# Recognizing a Charged and Aromatic Surface on an NTF2 Family Protein

A surface that mixes arginines with phenylalanines makes competing demands on a binder. The aromatic rings favor nonpolar cover, while the charged groups beside them need water or a polar partner. Such a site is found on the target here, a nuclear transport factor 2 (NTF2) family protein from Sphingomonas.

Target sequence: MSTDANKAIVKRIFNAMAEGDRSAFGDALHPDFAWQATGSSSWSRRWEGLDTVRRDLFRPLFAQFDGQYRSHATRMIAEGDLVMVEVQGDVRTRRGGRYNNQYCYICRFAGGQMIELIEYMDTALIDRELGTYEEALATVKA

The starting design is a 74-residue minibinder: MRLRLSMADPEDAEEFIDWADRFMRERRGNSSYLRAVEALREAAKDHGFRASDEDVEEFIDYYFMFGVLPRRRR

All structures and outcomes below are computed, and none has been checked by experiment. Each variant is made from the running best and compared with it.

## The aromatic contacts

The first variant is E58R+F66M. In the starting design, binder E58 forms a salt bridge with target R54. Binder F66, in a loop, rests against target R22, G26 and F58 and makes a backbone hydrogen bond with S23. The pair is predicted to impair binding, and no reliable pose emerges. Charge reversal opposite R54 and loss of the ring are both plausible causes.

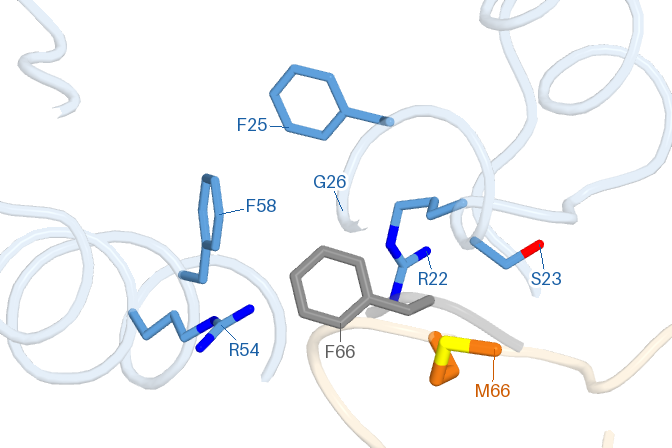
F66M near target R22, G26 and F58, with the old side chain gray, the new one orange and target residues blue. Only one of the repeated predictions is pictured each time, with dashes for its possible hydrogen bonds; some don't hold up in repeat predictions, and the text doesn't count them.

F66Q changes that same ring alone. Predicted affinity is lower, and the binder's placement becomes uncertain. A polar amide is probably a poor cover for target F58.

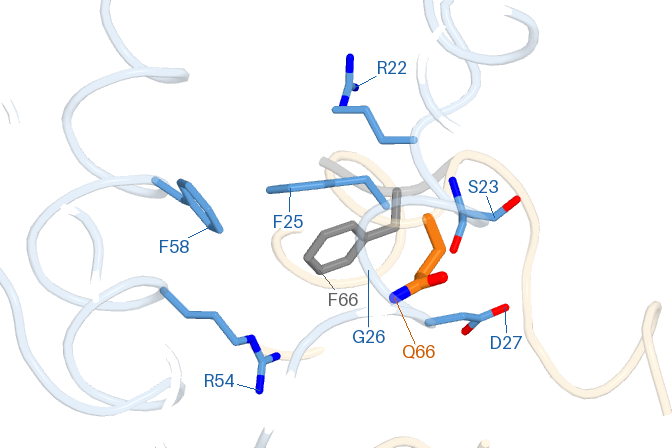
F66Q among target R22, S23, G26 and F58.

In the binder's second helix, Y33 lies against target A63, and Y33F removes only its hydroxyl. The variant comes out behind in the prediction, without a dependable pose. The hydroxyl may matter, although the starting contacts do not show why.

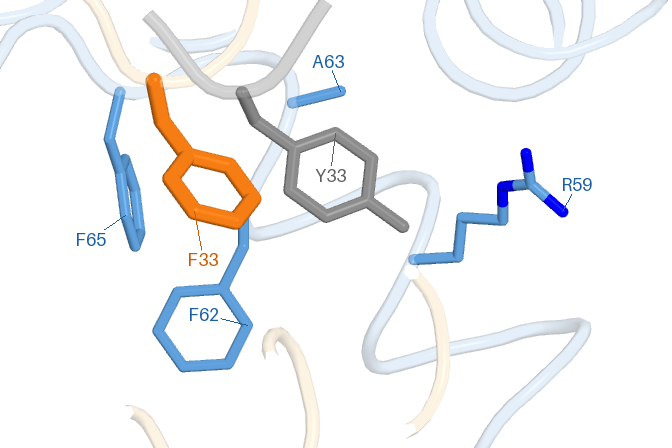
Y33F beside target R59, F62, A63 and F65.

Y33Q+F64Y replaces that tyrosine and also alters binder F64, whose hydrogen bond to target R22 uses its backbone. Predicted binding is weaker, and the complex is poorly defined. Losing the ring at position 33 could be responsible, but the added hydroxyl at 64 cannot be ruled out.

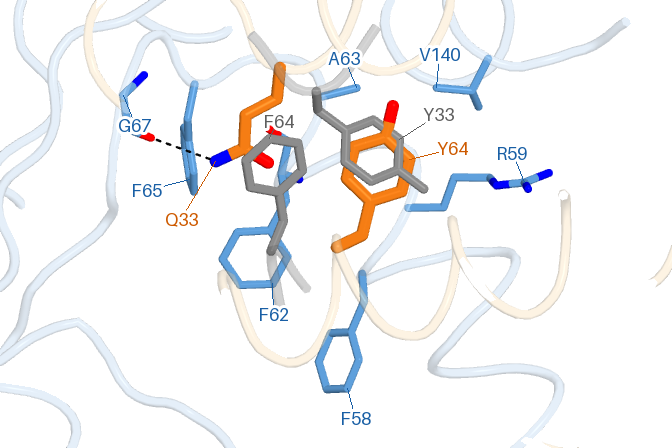
F64Y and Y33Q near target F58, R59, F62 and A63.

## The loop after the third helix

V68P changes a binder loop residue that has no consistent contact with the target. It is predicted to improve binding and becomes the running best. The proline touches target D21, binder F64 now packs against target F62, and binder G67 gains a backbone hydrogen bond with target R22. Proline restricts backbone rotation, so it may hold the loop in a shape that suits this surface.

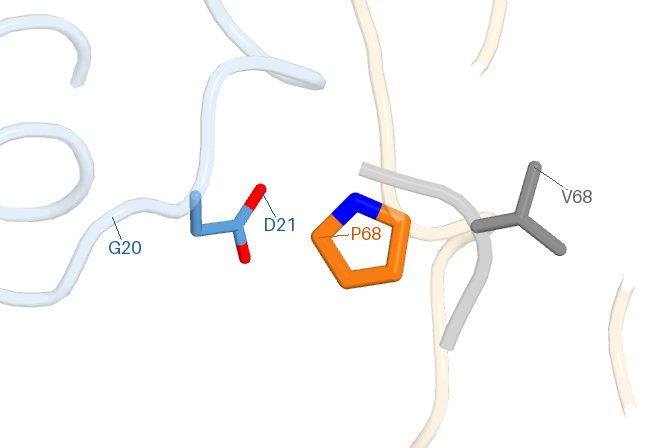
V68P beside target G20 and D21.

## Salt bridges and the patch around target F62

Near the binder's N-terminus, R4 pairs with target D51. With R4H, predicted affinity is much lower and the pose is unresolved. Histidine is shorter and mostly neutral, so it probably cannot maintain the ion pair.

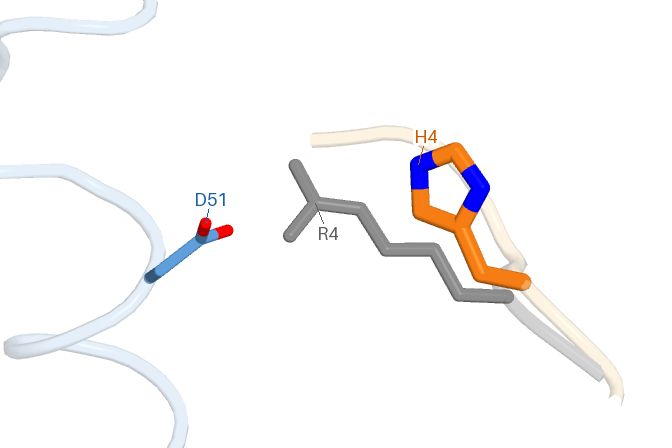
R4H near target D51, with the variant laid onto the earlier design's pose.

F64K puts lysine in place of the binder ring that now meets target F62. This variant falls far behind in the prediction and finds no convincing placement. It likely sacrifices aromatic packing while bringing positive charge to an arginine-rich surface.

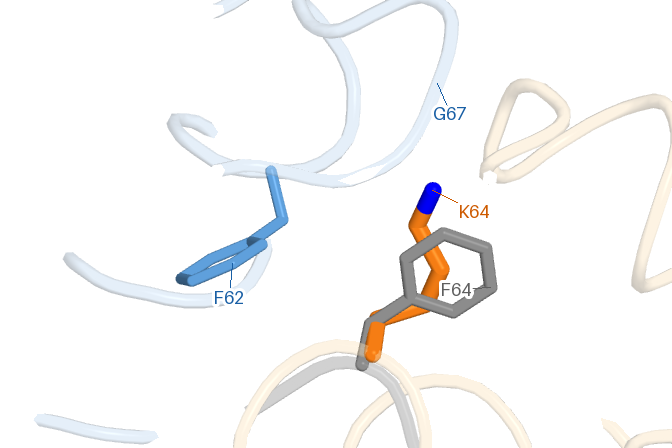
F64K near target F62 and G67, overlaid on the earlier design's pose.

Y33D revisits the binder tyrosine, which at this stage contacts both target F62 and A63. Predicted binding is much weaker, with no trustworthy pose. A short carboxylate is ill suited to nonpolar neighbors. Since phenylalanine also fares poorly, the position seems to favor the whole tyrosine side chain.

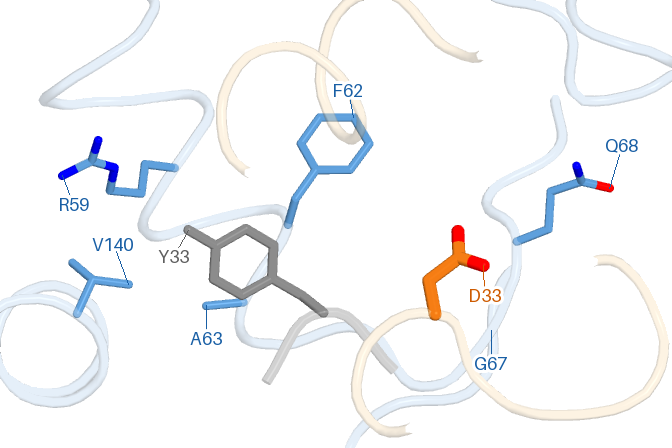
Y33D near target R59, F62 and A63, overlaid on the earlier design's pose.

Binder M65 lies across target F58, R59 and F62, and its backbone hydrogen-bonds to R22. M65L is predicted to impair binding severely, leaving the binding mode uncertain. Leucine is similarly hydrophobic, but its branched shape may fit badly where a flexible chain can adapt.

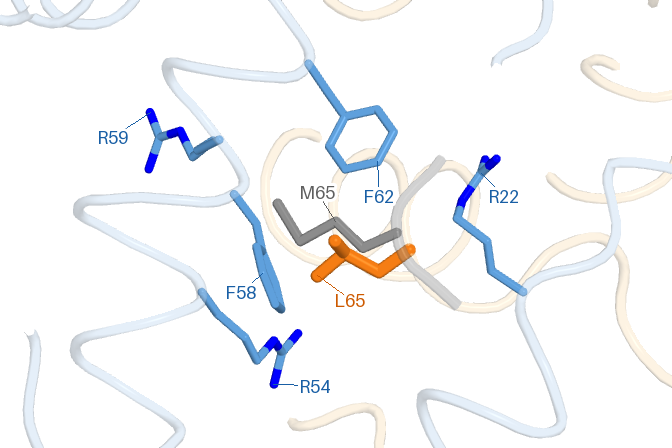
M65L among target R22, R54, F58, R59 and F62.

R4E+F66L alters the binder's partner for target D51 together with the loop ring, which now touches target F25, G26, R54 and F58 and keeps its backbone bond to S23. Predicted affinity drops sharply, and no pose can be assigned with confidence. Repulsion from D51, reduced packing or both could account for this.

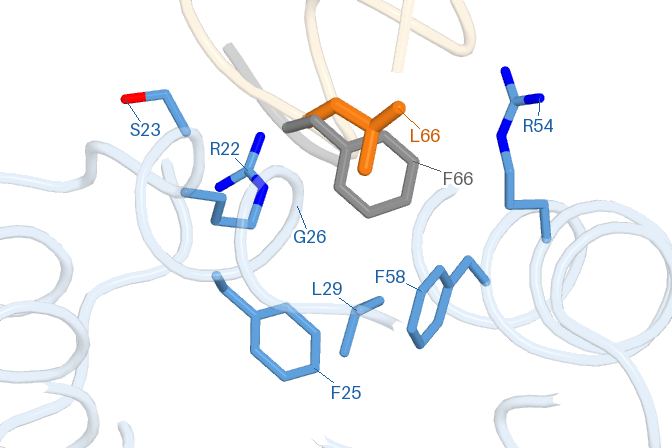
F66L near target F25, G26, R54 and F58.

## The approach to the target's D66 loop

S32G removes the side chain of a binder residue that only grazes target F65, D66 and G67. It comes out ahead in the prediction and is carried forward with V68P. The contacts remain just as faint and do not explain the gain. Glycine may allow a more comfortable backbone turn into the second helix.

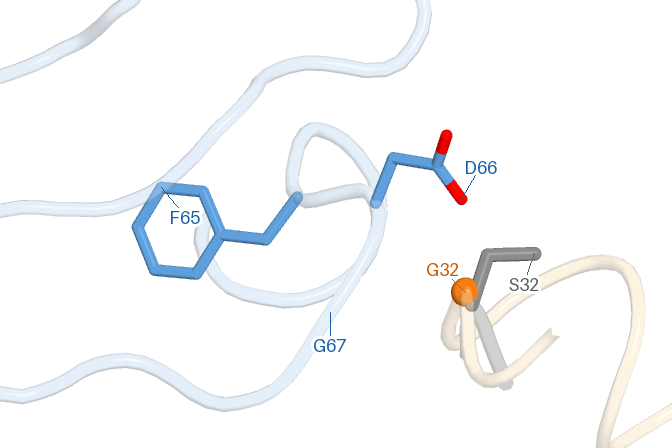
S32G beside target F65, D66 and G67.

## The charges around target R54 and R59

E58A removes the binder carboxylate that pairs with target R54. Predicted binding is far weaker. The alanine makes no lasting contact, which suggests that the salt bridge is an important anchor in this pose.

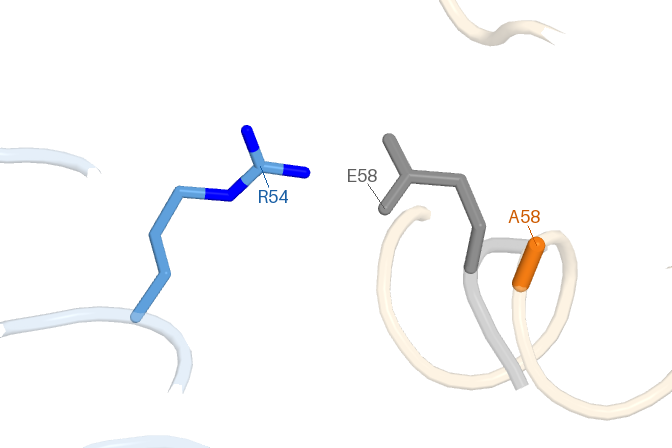
E58A opposite target R54.

Binder R4 pairs with target D51 but also sits near the like charge of target R54, and R4F removes both interactions. Predicted affinity is lower. The ring finds no stable partner on the target. As with histidine, the lost attraction appears to outweigh any relief from repulsion.

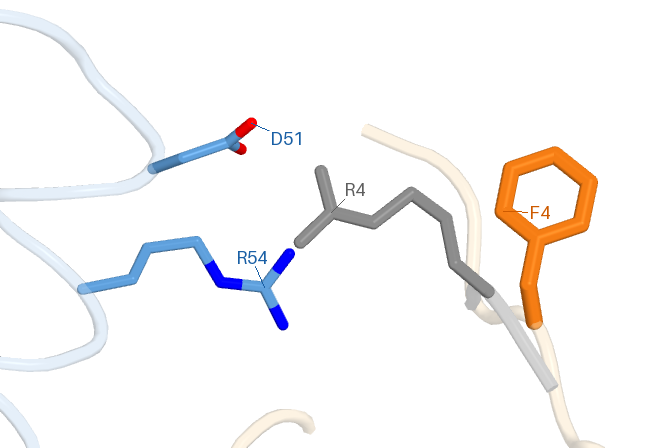
R4F near target D51 and R54.

E57F+M65G changes binder E57, by now only brushing target R59, and binder M65, which still covers target F58, R59 and F62 and bonds to R22. The combination is predicted to improve binding greatly and becomes the running best.

The binder shifts on the target. Its new F57 packs against target R59 and V140, while its G65 scarcely reaches R22. Binder R35 gains contact with target D66, binder D53 meets target A142, and binder E54 forms a salt bridge with target R59. Binder M1 leaves target G26 and D27, and the bridge from binder E58 to target R54 disappears.

The added ring may supply a new anchor, and glycine may free room for binder F66, which now lies where the methionine packed. Neither substitution is tested alone, so the credit belongs to the pair.

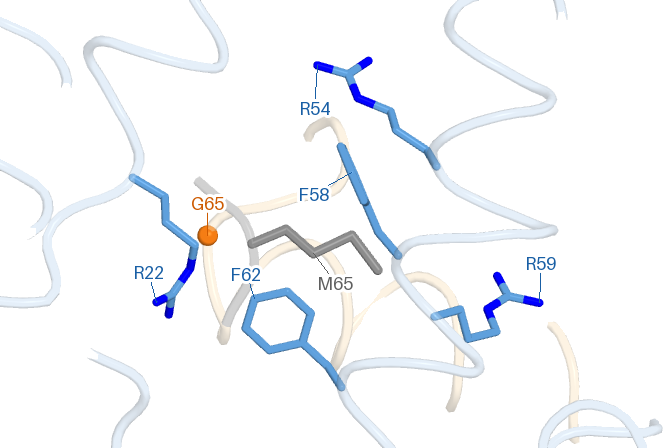
M65G near target R22, R54, F58, R59 and F62.

## The loops and second helix in the shifted pose

N30G+F66I pairs a change at binder N30, which has no persistent target contact, with one at binder F66, now packed on target F58, R59 and F62 and hydrogen-bonded through its backbone to R54. Predicted affinity is essentially unchanged, and the running best stands. Isoleucine touches target R22, F58 and F62, while binder F64 loses its backbone bond to R22. An aliphatic side chain may suffice in this pose, though the glycine could mask a cost.

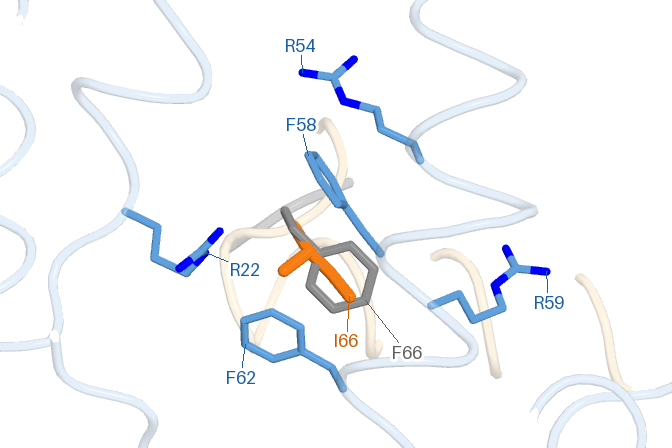
F66I among target R22, R54, F58, R59 and F62.

Binder R35 both packs against target D66 and forms a salt bridge with it. R35K comes out about level in the prediction and is not carried forward. Lysine keeps the bridge without the packing, suggesting that positive charge is the main contribution here.

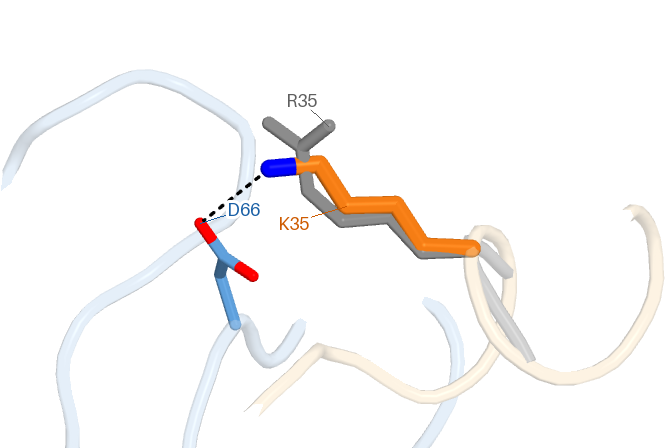
R35K opposite target D66.

## What the target favors

The best design overall carries S32G+E57F+M65G+V68P. Its modelled interface is confident, and its predicted binding is far stronger than that of the starting design.

Final sequence: MRLRLSMADPEDAEEFIDWADRFMRERRGNSGYLRAVEALREAAKDHGFRASDEDVFEFIDYYFGFGPLPRRRR

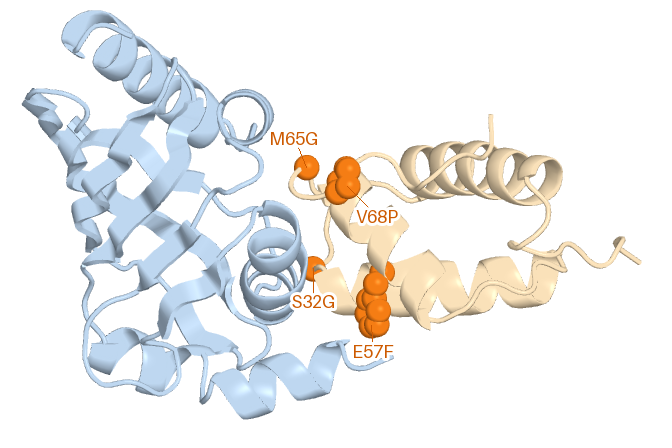
The final complex, with the target pale blue, the binder pale orange and side chains that differ from the start shown as orange spheres.

The predictions favor nonpolar cover over target F58, F62 and A63. Tyrosine is preferred at binder position 33, and a sizable hydrophobic residue at 66, while binder L34 packs against target A63, R94 and T139. Target R59 accepts both aromatic packing from binder F57 and salt bridges from binder E54 and D61. Target D66 takes either arginine or lysine at binder position 35.

Backbone shape also appears to count. The predictions favor glycine at binder position 32, which ends up hydrogen-bonded to target D66, and proline at 68, which ends up against target R54. Glycine at 65 is supported only together with F57.

In the earlier pose, the predictions disfavor any tested replacement of binder Y33, lysine at 64, leucine at 65, glutamine at 66, and removal of the charges at 4 and 58. The salt bridges from those two positions are absent from the final interface, so their modelled value applies to the pose in which they form.